The binder studied here covers a mostly helical surface of an Arc family DNA-binding protein from Acinetobacter, where leucines and aromatic side chains lie among acidic and basic ones. The binder is a nanobody (VHH).

Target sequence: MSDEVQFNLRIPAELKLRIAEAAKTNSRSINAEAQLRLEDSLHKPEDNLVDFESGYKTALTHASLALGRVLSEKGIEWSEIQKTALFMLDEVEKIRRTRQKK

Starting nanobody: QVQLAETGGGLVQPGGARTLSCAASESISGMFTLGWYRQAPGKPRELVAEISRRGSTTYGDSLKGRFTISRDNAANTVNLQMNNLAPEDTALYYCNAWRLRNLRIGEYWGQGTQVTVSS

Predicted starting complex, target first:
């Protein structure tokens, strides 16, 4: 079970302000912003390989992030944004299956 | 990081049946596509079955209705029922999942379970 846990840090006040500003710009909580940045920092560019599956993941991630920004500008809260992005991906996969039957 | 663990492989006689199971280390409710693939020696990996979050399924062309994929969100597993097995079904079978997390996409594979059809 991948439950969230508390991770306490002491950081410079200016760094917290910069993360808070980034979170506001990206229309999500400070916690979500920090988590994404920590995950990105730990994601190694495995072998720097470029292939279809890597490009597909990147394109879907960009679409998901873009949807998040649009919905946040409309005042939609983070939990609903995540649910909406998941519904979008359900539809994307349905389209993919239809086009890739052969 | 999602871990996928396949079980249920082994030796089976022609005409036999077998159920493969894939257990995920995290909830599959966030996985928008789950699937089974297989790879025989010297051949490319091929789709066996996929299932969406809402239960929509797609099967590889060569299976002729002999295989059924299902998902059990309560048990956190994806299952593949295989019937009327033939030697050409001998392969390493892999579980595959695609997950949305914090608006980012991840793809995960299990290490595979061997199914060998011989008398």
């Amino acid at each position: 079970m991948s439950d969230e846990v508390q991770f306490n840090l002491r950081i410079p006040a200016e760094l917290k302000l910069r993360i808070a500003e980034a979170a506001k710009t990206n229309s999500r909580s400070i916690n979500a912003e920090a988590q994404l940045r920590l995950e990105d920092s730990l994601h190694k560019p495995e072998d720097n390989l470029v292939d279809f599956e890597s490009g597909y993941k990147t394109a879907l991630t960009h679409a998901s992030l873009a949807l998040g920004r649009v919905l946040s500008e409309k005042g939609i809260e983070w939990s609903e944004i995540q649910k909406t992005a998941l519904f979008m991906l359900d539809e994307v996969e349905k389209i993919r299956r239809t086009r890739q039957k052969k | 990081q999602v871990q996928l663990a396949e079980t249920g492989g082994g030796l089976v006689q022609p005409g036999g049946a077998r159920t493969l199971s894939c257990a995920a280390s995290e909830s599959i409710s966030g996985m928008f596509t789950l699937g089974w693939y297989r790879q025989a020696p010297g051949k490319p990996r091929e789709l066996v079955a996929e299932i969406s979050r809402r239960g929509s399924t797609t099967y590889g062309d060569s299976l002729k209705g002999r295989f059924t994929i299902s998902r059990d969100n309560a048990a956190n597993t994806v299952n593949l029922q295989m019937n009327n097995l033939a030697p050409e079904d001998t392969a390493l079978y892999y579980c595959n999942a695609w997950r949305l997390r914090n608006l980012r996409i991840g793809e995960y594979w299990g290490q595979g379970t061997q199914v060998t059809v011989s008398s």

Every structure and every effect on binding described here is computed, not measured. Residues are numbered sequentially along each chain, not by an antibody scheme. Substitutions are always in the nanobody, and each mutant is built on and compared with the current lead, the best design so far.

What does T58N/R104Y do to the starting design? Predicted affinity is higher, and this mutant becomes the current lead. In CDR3, R104 touched only target T61, whereas Y104 also meets L36, E39, H43 and L65 and hydrogen-bonds to D40. In CDR2, N58 rests more fully against target R97. The tyrosine's broad contact probably helps, though the two effects are not separated.

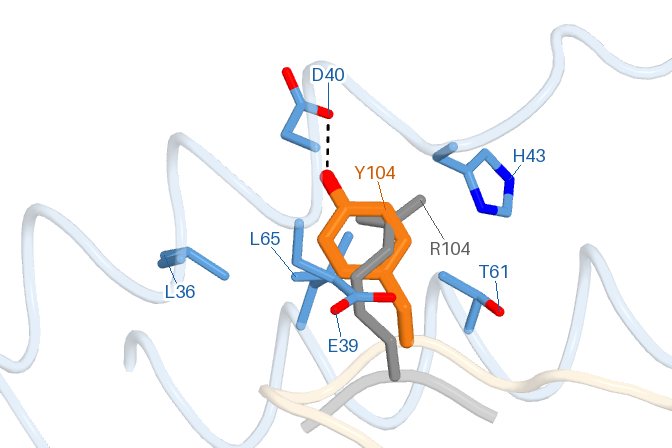
R104Y among target L36, E39, D40, H43, T61 and L65, with the old side chain gray, the new orange and the target blue. Each close-up shows one of several predicted models, with close polar atoms joined by dashes; the discussion ignores those that don't recur across predictions.

How does F32L/R54K compare? Predicted affinity is about the same, so the lead stays. In CDR1, L32 keeps the contact with target L89 and reaches E93, while K54 settles against target D90. Both substitutions preserve their chemical class, hydrophobic or basic, which may be why they are tolerated.

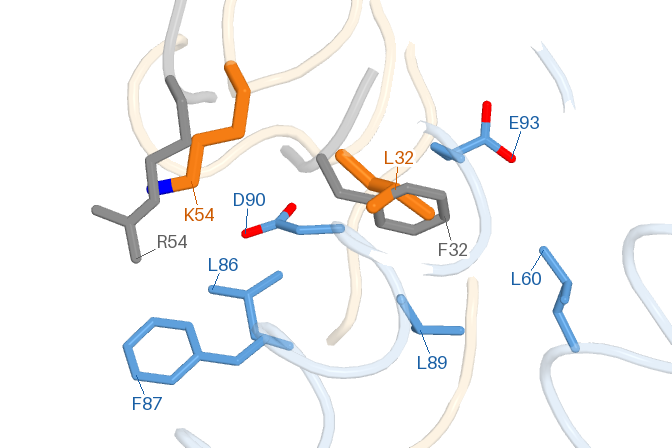
F32L/R54K near target L89, D90 and E93.

What follows from R53H/I105V? The modelled interface improves, and both substitutions are carried forward. H53 trades a salt bridge with target D90 for a backbone hydrogen bond and adds contact with F87. The smaller V105 loses target L89 but keeps K57, L60 and its backbone hydrogen bond to T61. Position 53 apparently needs no positive charge.

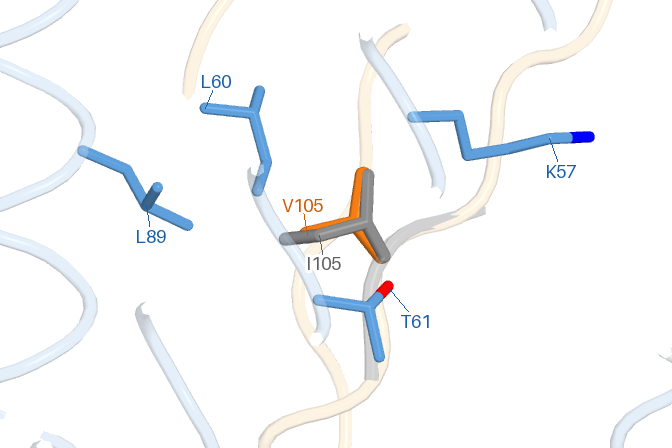
I105V beside target K57, L60, T61 and L89.

How does F32D/V105T fare? Predicted affinity is far lower, and the nanobody cannot be placed reliably. F32 lay against target L60, L89 and E93, and V105 also touched L60. A carboxylate and a hydroxyl are costly to strip of water, so they probably suit this leucine patch poorly.

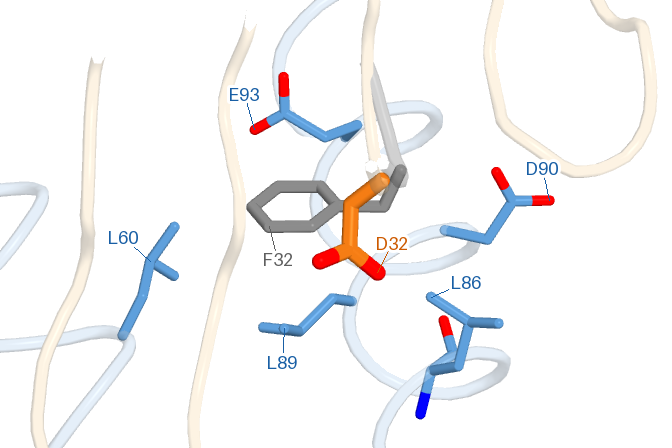
F32D overlaid on the lead's pose, near target L60, L89 and E93.

What about R101V/L103N? The modelled interface deteriorates sharply, leaving no dependable binding geometry. R101 touched target E39, while L103 nestled among target S64, L65, W78 and I81. A polar amide seems a poor fit for that largely hydrophobic pocket, though losing the arginine may also count.

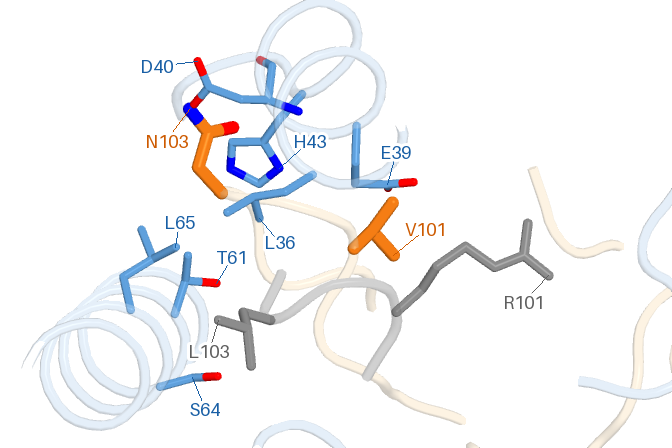
R101V/L103N overlaid on the lead's pose, near target E39, S64 and L65.

Which way does S29A/N102D move the prediction? It gives much lower predicted affinity. Position 29 only grazes target L86 before and after. N102 lay against target Q35 and E39, but D102 leaves them and merely brushes W78 and Q82, plausibly because E39 repels the new negative charge.

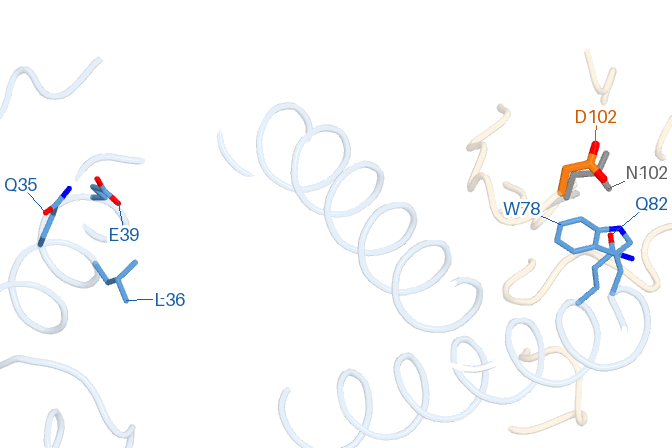
N102D with target Q35, E39, W78 and Q82.

What happens with F32M/S52K? The modelled interface deteriorates greatly. M32 touches target L86 and L89 but loses L60 and E93. K52 replaces serine's hydrogen bond to target D90 with a salt bridge to E93, close to the positive R97. That repulsion, along with the lost hydrogen bond from nanobody T33 to target E93, may outweigh the new pairing.

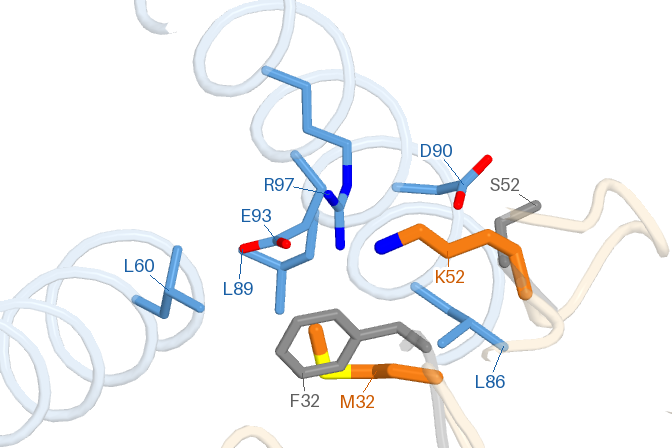
F32M/S52K among target L60, L89, D90, E93 and R97.

How does R54E/L100G/L103E perform? Predicted affinity is far lower, with no trustworthy model of the complex. R54 formed salt bridges with target D90 and E91, which glutamate would be expected to repel. Glycine removes the side chain covering target A85, L86 and L89, and E103 brings charge to the pocket at target W78. Any of these could be responsible.

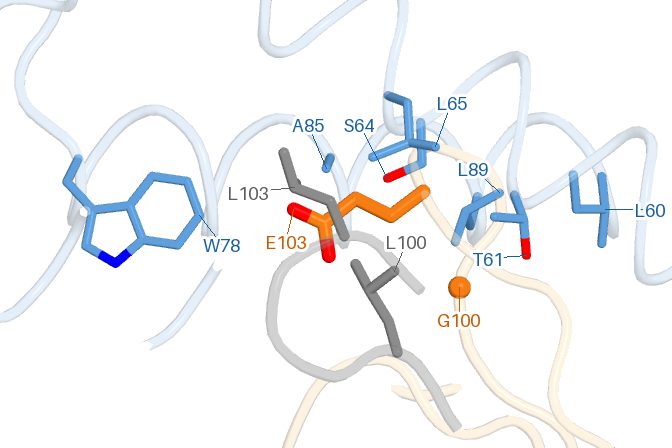
L100G/L103E overlaid on the lead's pose, near target L65, W78, A85 and L89.

What is the effect of Y104I/V105W? The modelled interface deteriorates severely, and the nanobody's placement becomes uncertain. Isoleucine cannot supply tyrosine's hydrogen bond to target D40, and tryptophan may be too bulky for valine's place against target K57, L60 and T61.

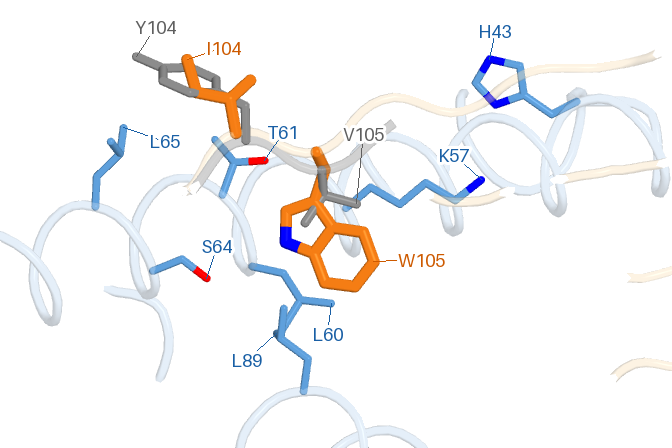
Y104I/V105W near target H43, K57, L60, T61 and L65.

And H53Y/N102L? Predicted affinity is much lower, and the nanobody sits differently. L102 leaves target Q35 and E39 for a more hydrophobic area including L67, I81 and M88. Y53 hydrogen-bonds to target D90 but exchanges L86 and F87 for L89. These new contacts look reasonable and do not by themselves explain the drop.

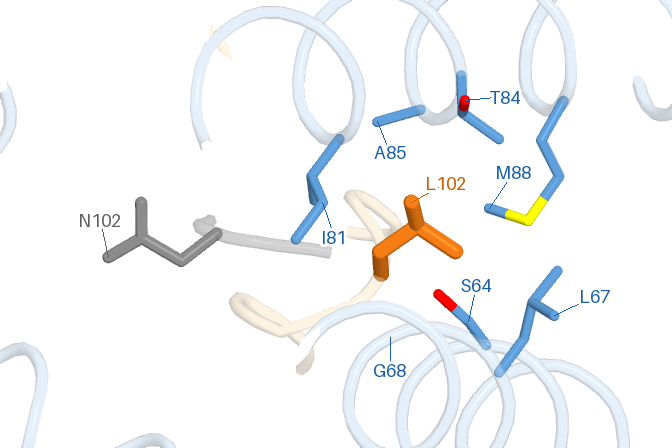
N102L near target L67, I81 and M88, with the lead overlaid on the mutant's pose.

Where does L103R/Y104F leave the design? Its predicted affinity is far lower, and no reliable arrangement emerges. Arginine puts a charge where leucine met target L65, W78 and I81, while phenylalanine lacks the hydroxyl that bonded to target D40. Either change could be costly.

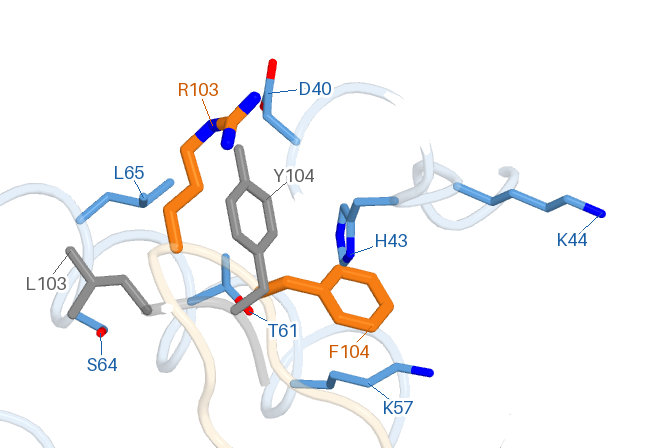
L103R/Y104F overlaid on the lead's pose, near target D40, H43, S64 and L65.

What does F32H/Y104D bring? The modelled interface deteriorates drastically, and its geometry is left unresolved. Histidine is more polar than the phenylalanine that covered target L60 and L89. Aspartate removes the ring at 104 and probably meets repulsion from target E39 and D40.

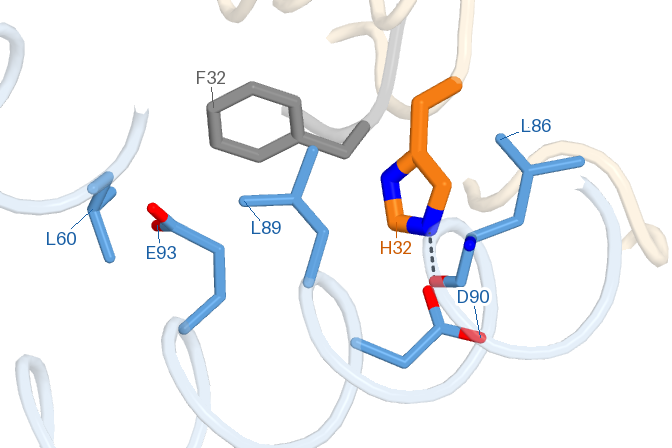
F32H beside target L60, L86, L89 and E93.

How does S52H/H53I/N58Y turn out? Predicted affinity is higher, making this the current lead. H52 gives up serine's hydrogen bond to target D90 and lies against E93 and K94. I53 loses target F87 but retains L86 and the backbone hydrogen bond to D90. Y58 stays on target R97, which gains a hydrogen bond from nanobody framework residue Y37. The new rings may suit the long, charged target side chains, but no single substitution can be credited.

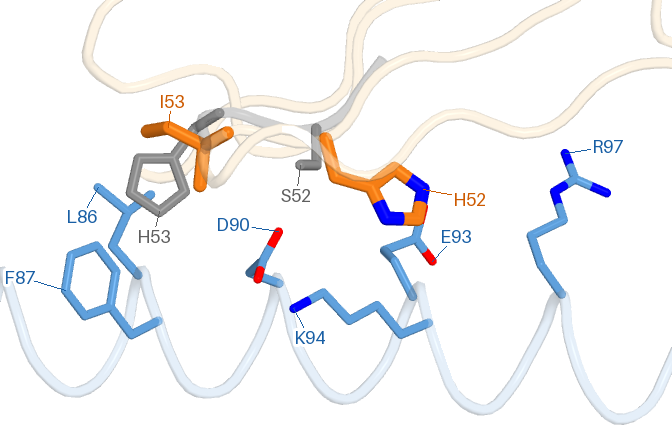
S52H/H53I along target L86, D90, E93 and K94.

What comes of T33I/Y104P/E107Q? Predicted affinity is far lower, with no credible placement on the target. Isoleucine cannot keep threonine's side-chain hydrogen bond to target E93. Proline removes the ring spanning target E39, H43 and L65 and may distort CDR3. E107 had only marginal contact, so its replacement probably matters less.

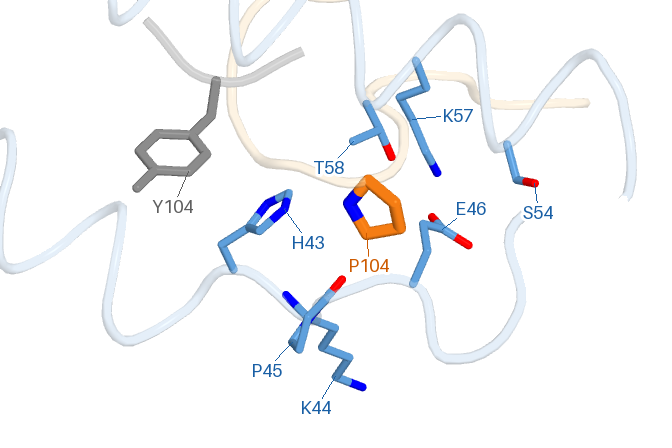
Y104P overlaid on the lead's pose, near target H43, K44 and K57.

Does I53F/S56P change anything? Yes, the modelled interface deteriorates. F53 keeps isoleucine's contacts and adds target F87, but nanobody positions 56 and 52 both lose their hold on target K94. Proline may reshape CDR2 enough to cancel any benefit from the ring.

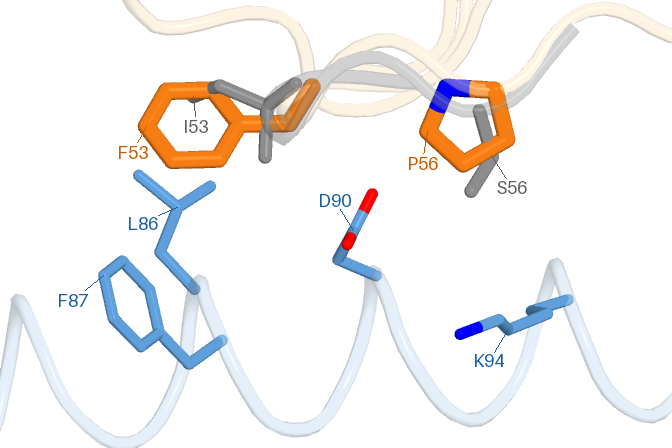
I53F/S56P with target L86, F87, D90 and K94.

How does H52R/R54N measure up? Predicted affinity is lower. The neutral N54 forfeits the salt bridges to target D90 and E91, while R52 touches target D90 and K94 but approaches the like-charged R97. Positive charge seems better placed at 54 than at 52.

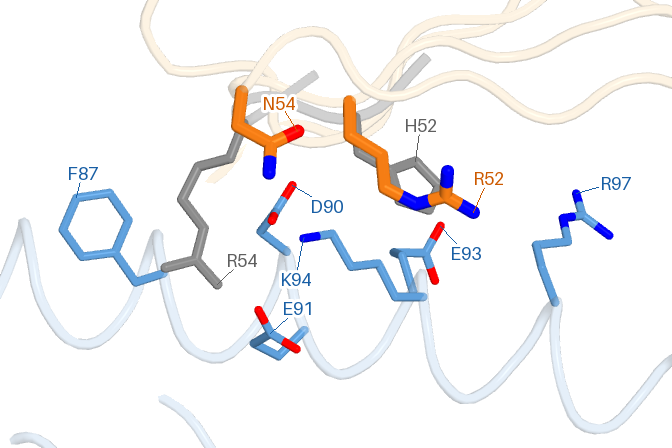
H52R/R54N near target D90, E91, K94 and R97.

What results from S27A/F32W/Y58P? The modelled interface deteriorates by a wide margin. W32 hydrogen-bonds to the backbone of target L89 but loses L60 and E93, and P58 lets go of target R97. Nanobody T33 and I53 also lose their hydrogen bonds to the target, suggesting that the larger ring or the proline disturbs its neighbors. Position 27 had little contact to lose.

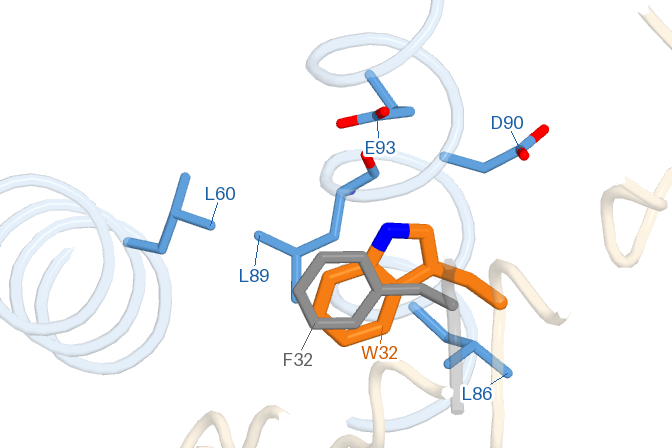
F32W among target L60, L86, L89, D90 and E93.

How does the lead respond to L100E/R101Q/L103Q? Predicted affinity is far lower, and the complex can no longer be modelled reliably. L100 covered target A85, L86 and L89, and L103 met target L65, W78 and I81, surfaces that probably disfavor charged or polar replacements. Glutamine also cannot keep the salt bridge from R101 to target E39.

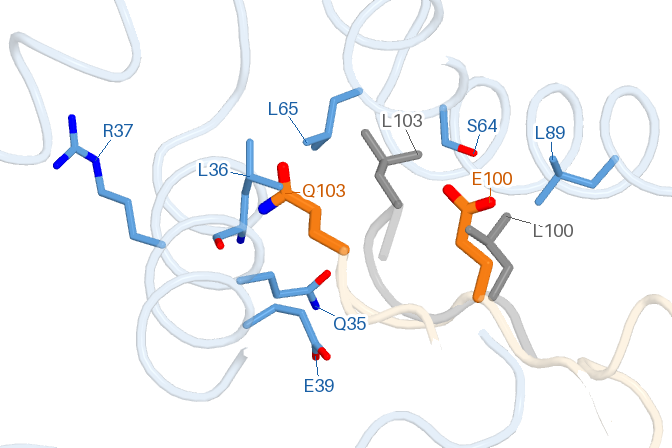
L100E/L103Q overlaid on the lead's pose, near target E39, S64, L65 and L89.

What does H52S/Y104R do? Predicted affinity is lower with these two starting residues restored. S52 leaves target E93 and K94 and only skims D90, while R104 touches target T61 alone, without tyrosine's hydrogen bond to D40. This fits a useful role for the rings, although their contributions remain entangled.

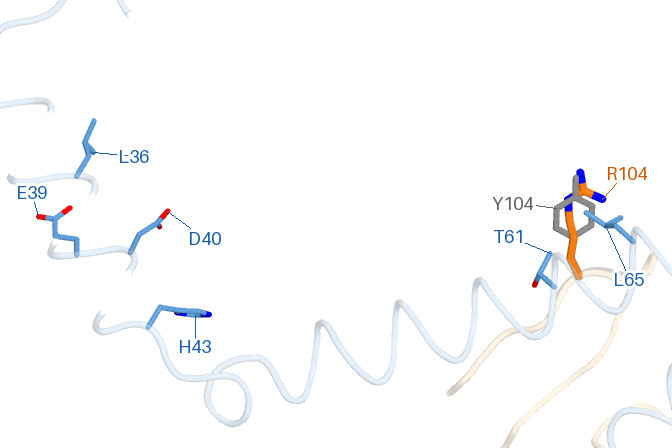
Y104R among target L36, E39, D40, H43, T61 and L65.

The best design overall differs from the start by S52H/R53I/T58Y/R104Y/I105V. Its predicted affinity is far higher, and its interface is modelled with confidence.

Final nanobody: QVQLAETGGGLVQPGGARTLSCAASESISGMFTLGWYRQAPGKPRELVAEIHIRGSTYYGDSLKGRFTISRDNAANTVNLQMNNLAPEDTALYYCNAWRLRNLYVGEYWGQGTQVTVSS

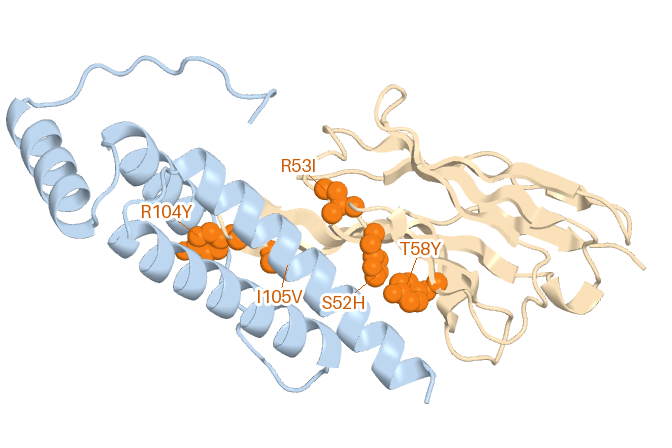
The final complex, with the target pale blue, the nanobody pale orange and the side chains that differ from the start as orange spheres.

For this target, the predictions favor a hydrophobic center: nanobody F32, L100 and V105 over the patch formed by target L60, L86 and L89, and L103 against target L65, W78 and I81. Leucine also appears acceptable at 32. Around that center, they favor tyrosine at 104 to reach target D40, a basic side chain at 54 near target D90, and threonine at 33 to bond with target E93. In CDR2, H52, I53 and Y58 are favored as a set.

Because every mutant combines substitutions, the things to avoid are inferences: polar or charged side chains in the hydrophobic center, tryptophan at 32 or 105, acidic residues at 54, 102 or 104, lysine or arginine at 52 beside target R97, and proline at 56, 58 or 104.